# Tuning a nanobody against a plasmid stabilization protein

Our target is a bacterial plasmid stabilization system protein: MELKWTNKALSDLVRLHDFLVLANGPAAARAVQSLTAAPARLVEYPRIGERLEEFEPREVRRILVGSYEIRYEIQNTTISVLRLWHTREDR

Our starting binder is a nanobody, numbered sequentially along its chain: EVQLVESGGGLVQAGGSLRLFCAASGFTFSTYTMAWLRQAPGKRREWVAYIFNSGNIIYADSVRDRFTISRDNAKNTVSLQMNSLKPEDTAIYFCAASKGSGLNAIIGLLYPQHWGQGTQVTVSS

The two are predicted to dock like this:
Amino acid sequence: MELKWTNKALSDLVRLHDFLVLANGPAAARAVQSLTAAPARLVEYPRIGERLEEFEPREVRRILVGSYEIRYEIQNTTISVLRLWHTREDR
Amino acid sequence: EVQLVESGGGLVQAGGSLRLFCAASGFTFSTYTMAWLRQAPGKRREWVAYIFNSGNIIYADSVRDRFTISRDNAKNTVSLQMNSLKPEDTAIYFCAASKGSGLNAIIGLLYPQHWGQGTQVTVSS
């Protein structure tokens, strides 16, 4: 399985960092480290995340990483990180 | 020595346009991701646009469809075309650089080690 990040996921990472750094610089750094590291587990266990049925027939799933959600898609041998959200954000 | 020099700032009426330029030297420009950042009075520095060494581009939501980032690897320049300017676009605009592309370059641009001195853009109402 190959892992890649979409442009929207990259911009989400920047947005989440910028929001957190206003309140707590060390917390922002830890969140970035956690969110950038967590998708590696999906290469080993692609279907560990909860399937999101509203995207059928696309196989879109989510995992939780602390207070954040990572939304990803499985297509052939590629895992694409689609979005990052704080769990209290509108999606 | 890495150097980034911004130019093209000035005073413009709301609804107007400006084009910013950044001249880069001291590194292999084509292998770096380039960025425009800005800082308004009393606010934190925020990202505006990234252009990866691949040519792939991301924009902040507040400037999407109004600003266009581009790069010229032959001249070692990055530029920012700013259209439909609003008073809230008033800021010092900075050019920044990070080696590589993709996720690693974005992480480097969250904590950039290479900035220019900035160029002032003032948009009057």
């Amino acid at each position: 399985m190959e892992l890649k990040w979409t442009n929207k996921a990259l911009s989400d990472l920047v947005r989440l960092h910028d929001f957190l750094v206003l309140a707590n610089g060390p917390a922002a750094a830890r969140a970035v480290q956690s969110l950038t590291a967590a998708p590696a587990r999906l290469v080993e266990y692609p279907r560990i995340g909860e399937r999101l049925e509203e995207f059928e027939p696309r196989e879109v799933r989510r995992i939780l990483v602390g207070s954040y959600e990572i939304r990803y898609e499985i297509q052939n041998t590629t895992i694409s990180v689609l979005r990052l959200w704080h769990t209290r954000e509108d999606r | 020595e890495v150097q980034l020099v911004e130019s093209g700032g000035g005073l413009v009426q709301a609804g107007g346009s400006l084009r910013l330029f950044c001249a880069a030297s001291g590194f292999t420009f084509s292998t770096y991701t380039m960025a425009w950042l800005r800082q308004a009075p009393g606010k934190r520095r925020e990202w505006v646009a990234y252009i990866f060494n691949s040519g792939n581009i991301i924009y902040a939501d507040s400037v999407r469809d109004r600003f266009t980032i581009s790069r010229d690897n032959a001249k070692n320049t990055v530029s920012l075309q700013m259209n439909s300017l609003k008073p809230e676009d008033t800021a010092i605009y900075f050019c920044a650089a990070s080696k590589g592309s993709g996720l690693n370059a974005i992480i480097g641009l969250l904590y950039p080690q290479h900035w220019g001195q900035g160029t002032q853009v003032t948009v009057s109402s």

Every structure and outcome here reflects how a computational model sees the interface; nothing is measured in a lab.

## Around target L10

We begin in the binder's CDR3 with I106->V, which is predicted to boost binding. Both side chains rest against target L10, so the contacts alone don't explain the gain. Valine is one carbon smaller and may simply fit more comfortably. This variant becomes the parent, the design we build on.

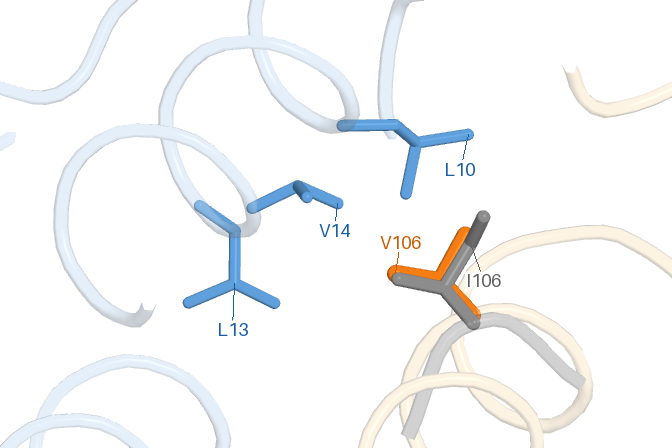
I106->V near target L10, L13 and V14, with the old side chain gray, the new one orange and target residues blue. Only one of the repeated predictions is pictured each time, with dashes for its possible hydrogen bonds; only those that persist from model to model count as bonds in the text.

In CDR2, I58->Y ranks far lower than the parent. Isoleucine lies against target N7, while tyrosine reaches S11 as well. The added reach doesn't pay, perhaps because the ring is too bulky so close to the helix. We keep isoleucine.

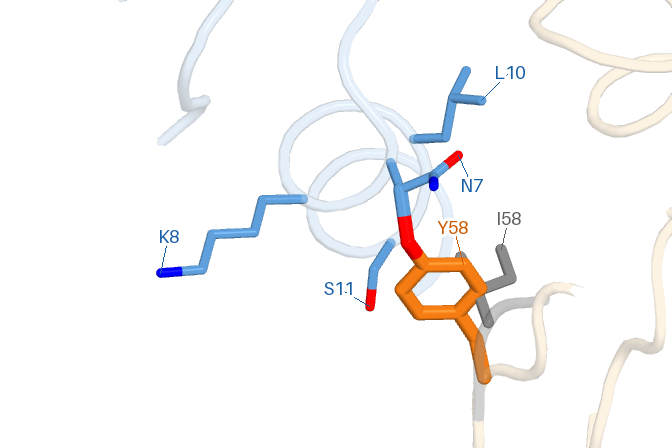
I58->Y beside target N7, K8, L10 and S11.

Nearby, F52->L is computed to be strongly unfavorable. Phenylalanine only grazes target L10 in this parent, and leucine makes no lasting contact, although binder I58 now meets target L10 and S11. The ring may help shape the binding surface, and it stays.

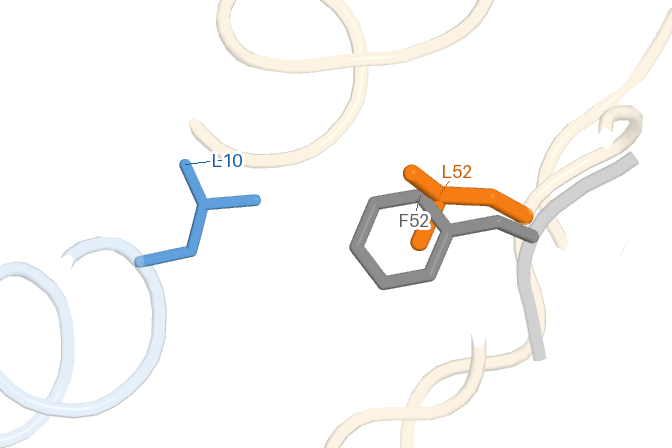
F52->L with target L10.

## Target H17 and the flanking CDR3 contacts

Back in CDR3, L110->F is predicted to diminish binding sharply. Leucine sits among target V14, H17 and V32, and phenylalanine adds L13. CDR2 gains contacts too, but binder R44, Y50 and L103 let go of target L22, V14 and L10, respectively. The larger ring seems to unsettle the wider interface.

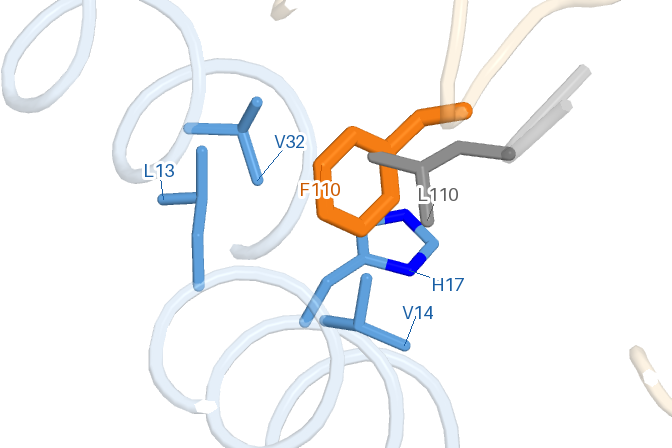
L110->F among target L13, V14, H17 and V32.

What about L110->Y? It also ranks far lower. Tyrosine keeps target H17 but trades V14 and V32 for V21 and a hydrogen bond to D18. Other hydrogen bonds appear, while binder R44, V106 and I107 lose target L22, L10 and T36, respectively. The polar gains apparently cannot replace the lost packing.

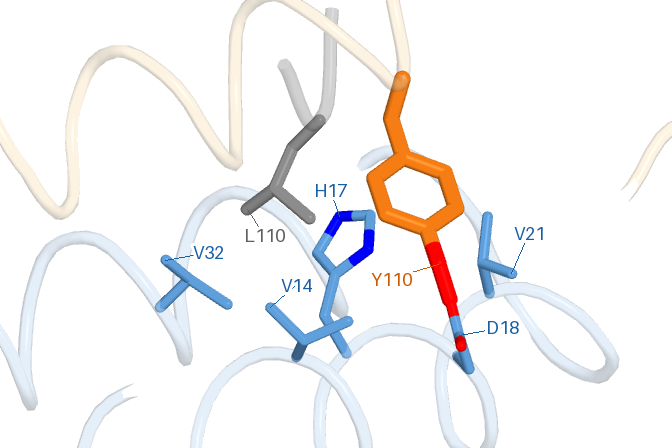
L110->Y with target V14, H17, D18, V21 and V32.

The mutation G102->F is predicted to be highly deleterious. Glycine just brushes target L10, and phenylalanine finds no steady partner. Since glycine allows backbone shapes that other residues resist, the cost may lie within the loop. The parent is unchanged.

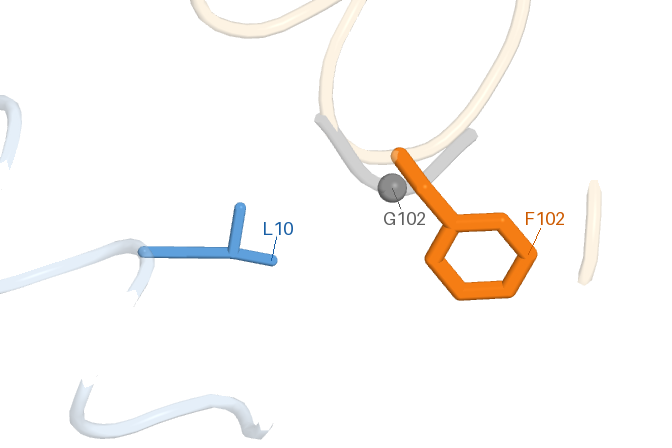
G102->F near target L10.

Now a pair, I58->T + L103->M, which ranks far below the parent. Beforehand, binder I58 touches target N7, and binder L103 touches target W5, L10 and T36. Afterward, the nanobody cannot be placed reliably, so we can neither read new contacts nor blame either mutation alone.

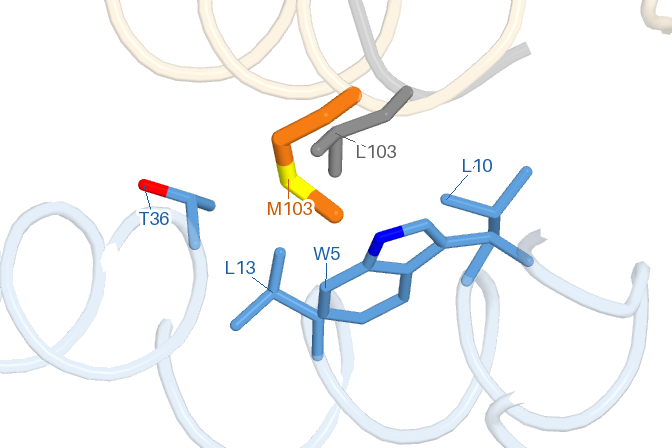
L103->M with target W5, L10, L13 and T36.

With L110->R, predicted binding diminishes. Arginine forms a salt bridge with target D18 and lies along H17 and V21, leaving V14 and V32. The nanobody shifts: CDR2 gains contacts, but binder R44 loses target L22, and binder L103 loses target W5 and L10. Pairing charges seems a poor exchange for leucine's hydrophobic fit, and leucine stays.

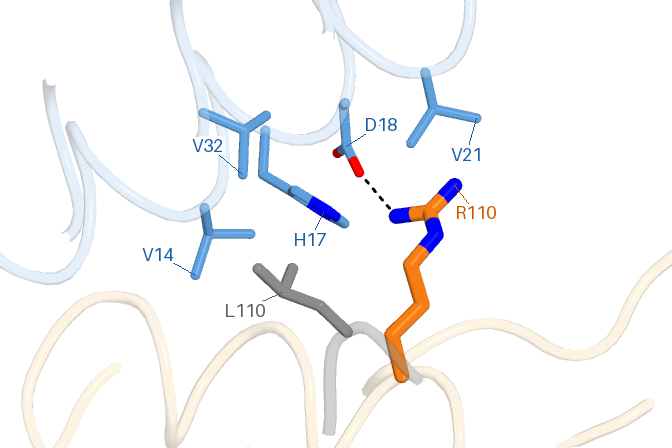
L110->R among target V14, H17, D18, V21 and V32.

Next door, Y111->R is predicted to be neutral. Tyrosine leans on target H17 and hydrogen bonds to it, whereas arginine holds no steady contact. The contacts don't tell us why that loss is tolerated. We carry tyrosine forward.

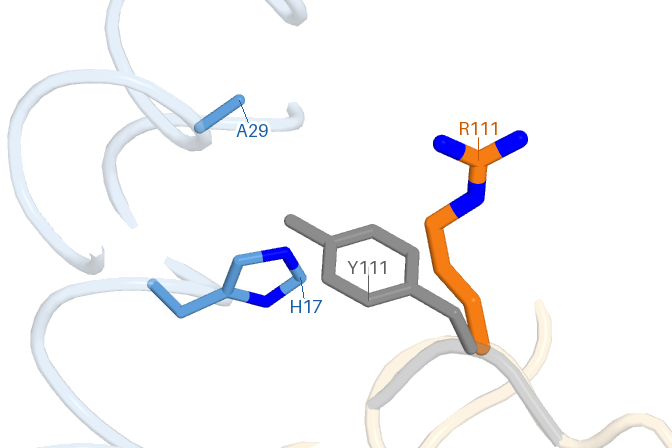
Y111->R beside target H17 and A29.

## Target W5, N7 and the helix from A29 to T36

In CDR2, I57->T ranks about level with the parent. Either residue only skims target N7, which may explain the indifference, though neighboring binder I58 picks up target L10. We retain isoleucine.

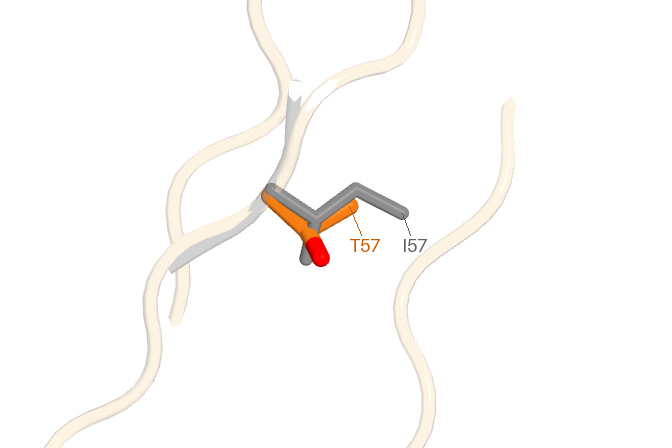
I57->T, with no target residue close enough to be drawn.

Together, T31->D + L103->A are predicted to be beneficial. Binder position 31, in CDR1, has no steady target contact before or after. Alanine at 103 keeps target W5 and T36 but gives up L10. Meanwhile, the backbone of binder I57 gains a hydrogen bond to target N7, and binder I58 and V106 reach target L10 and L13, respectively. A smaller side chain may let its neighbors settle closer, but we cannot separate the two mutations. Both enter the parent.

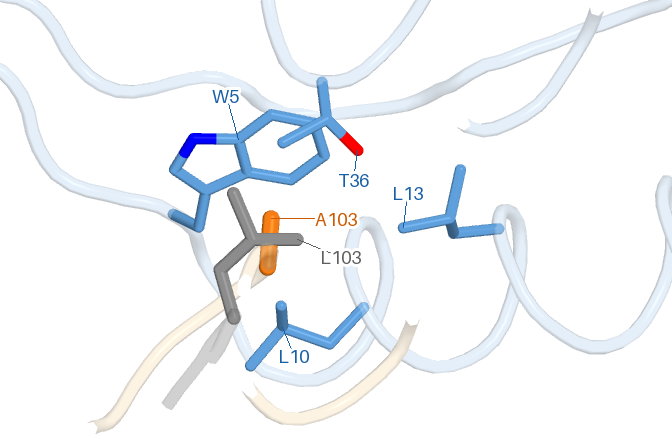
L103->A with target W5, L10, L13 and T36.

The pair N104->E + Y111->I is computed to be very unfavorable. Asparagine lightly touches target T36. Tyrosine, in this parent, nestles against target H17 and A29, hydrogen bonding to H17 and the A29 backbone. Neither replacement holds a contact, and binder I57, V106 and I107 lose target N7, L10 and V32, respectively. It is tempting to blame the missing tyrosine, but remember that arginine there is neutral in the earlier parent. We adopt neither mutation.

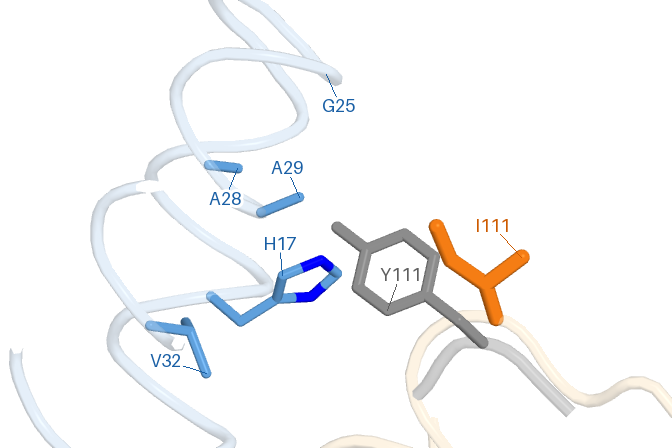
Y111->I near target H17, G25, A28, A29 and V32.

Then comes A105->G, which ranks much lower. Neither residue has a steady hold on the target, and binder N56 even gains packing against target N7 and L10, so the contacts offer no explanation. Perhaps glycine makes CDR3 too flexible. Alanine stays.

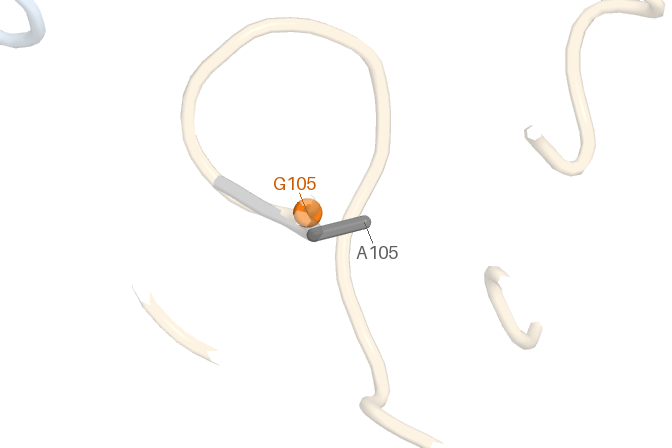
A105->G, with no target residue near enough to show.

The variant I107->K is predicted to boost binding. Isoleucine lies across target V32, Q33 and T36. Lysine keeps V32, releases T36 and hydrogen bonds to Q33. Its hydrocarbon stem and charged tip plausibly suit a patch where a nonpolar residue adjoins a polar one. This is our new parent.

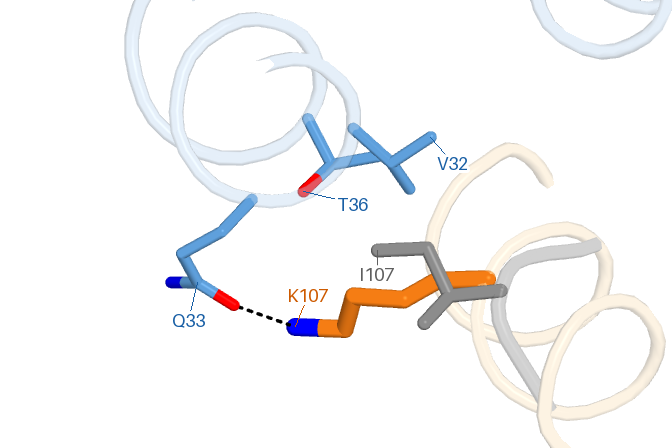
I107->K beside target V32, Q33 and T36.

## The helix face from target N7 to H17 and its neighbors

Returning to CDR2, F52->I ranks far lower. Phenylalanine now sits against target L10, which isoleucine scarcely reaches, and a new contact between binder K107 and target T36 doesn't compensate. As with leucine, a branched aliphatic side chain seems unable to stand in for the ring.

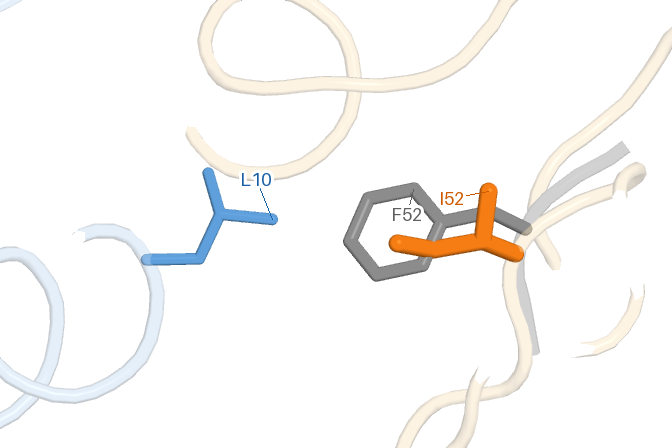
F52->I with target L10.

For L110->T, the prediction is strongly deleterious. Leucine spans target H17 and V32, while the shorter, more polar threonine reaches only H17. Taken with the aromatic and charged variants, this suggests a site that selects for both size and hydrophobicity.

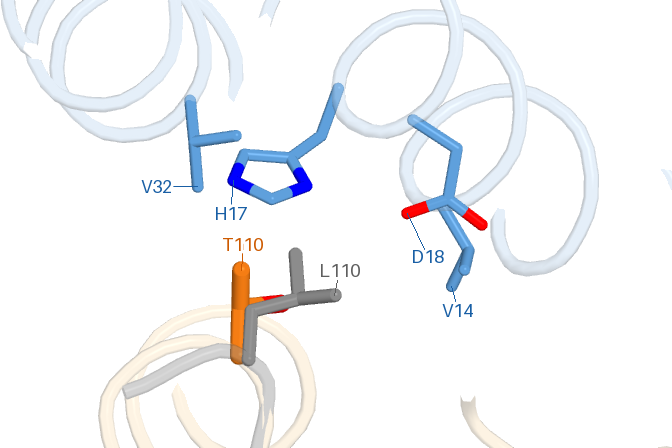
L110->T among target V14, H17, D18 and V32.

The reversal V106->I is computed to be unfavorable. Valine contacts target L10 and L13, and isoleucine adds V14. Notice that touching more of the target need not help: the extra carbon may crowd the helix. Valine ranks higher in both backgrounds, and we keep it.

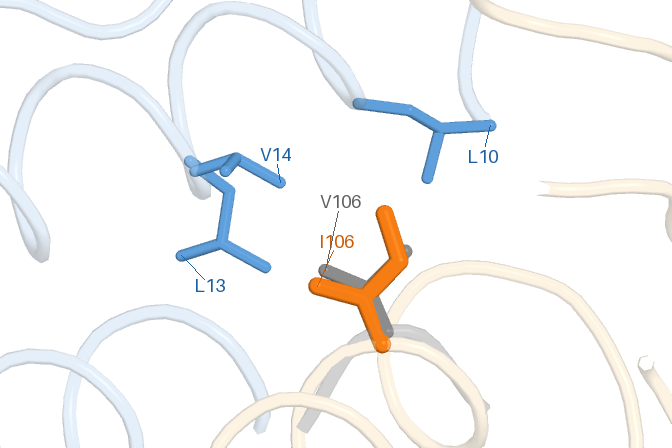
V106->I near target L10, L13 and V14.

In CDR2 again, N56->G is predicted to diminish binding. Asparagine hydrogen bonds to target N7, which glycine hardly touches, and binder R44 also loses target V21. The missing amide is a likely cause, though added flexibility could contribute. Asparagine remains.

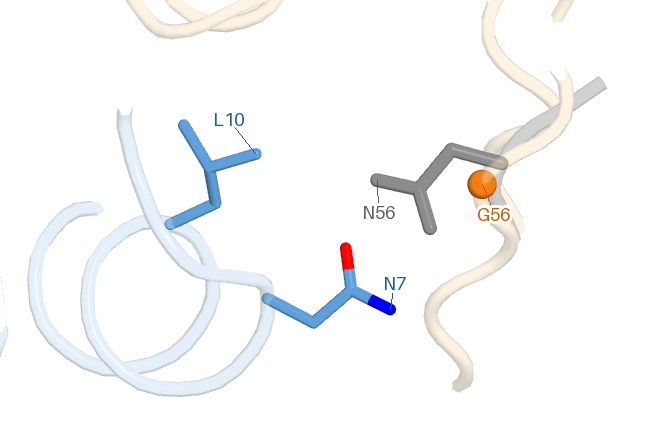
N56->G beside target N7 and L10.

The combination A103->H + K107->S ranks far below the parent. Histidine retains alanine's contacts with target W5 and T36 and adds a hydrogen bond to W5. Serine loses lysine's bond to target Q33 and merely brushes V32 and T36, while binder R44 loses target V21. Bulk at 103, lost reach at 107, or both could be responsible. Neither is kept.

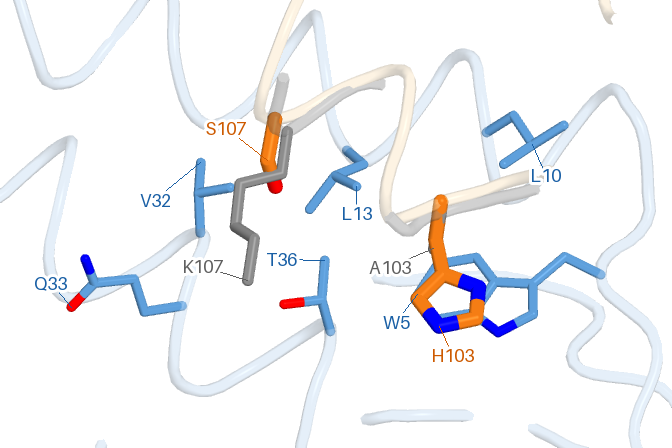
A103->H + K107->S with target W5, L10, L13, V32, Q33 and T36.

## The whole interface

The best design overall carries T31->D + L103->A + I106->V + I107->K. It ranks far higher than the start, and its interface is predicted with confidence.

Here is its sequence: EVQLVESGGGLVQAGGSLRLFCAASGFTFSDYTMAWLRQAPGKRREWVAYIFNSGNIIYADSVRDRFTISRDNAKNTVSLQMNSLKPEDTAIYFCAASKGSGANAVKGLLYPQHWGQGTQVTVSS

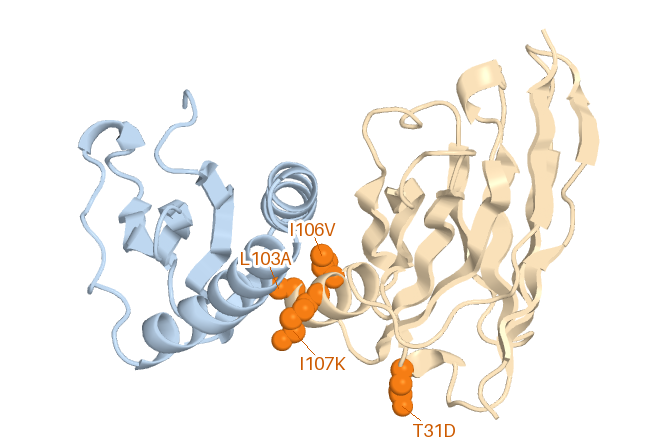
The final complex, with the target pale blue, the binder pale orange and side chains that differ from the start as orange spheres.

So what does this target want? The predictions favor closely fitted hydrophobic side chains over target L10, L13, V14 and V32. On the binder, that means an aromatic F52, a compact V106, isoleucine at 58 and leucine at 110. Framework residues W47 and Y50 cover target V14, and binder R44 lies against target V21 and L22, although no variant tests these positions.

Around that core, the predictions favor polar groups long enough to reach their partners: binder N56 for target N7, and binder K107 for target Q33. Binder Y111 engages target H17 and A29, though arginine is tolerated there in an earlier parent. A small alanine at 103 appears to suit target W5 and T36, with the caveat that it arrives alongside binder D31.

As for what to avoid, the predictions disfavor aromatic rings at binder positions 58, 102 and 110, aliphatic replacements at 52, and glycine at 56 or 105. They also argue against giving up the packing of binder L110 for a hydrogen bond or salt bridge to target D18. On this surface, modelled binding seems to depend more on how well a side chain fits than on how much it touches.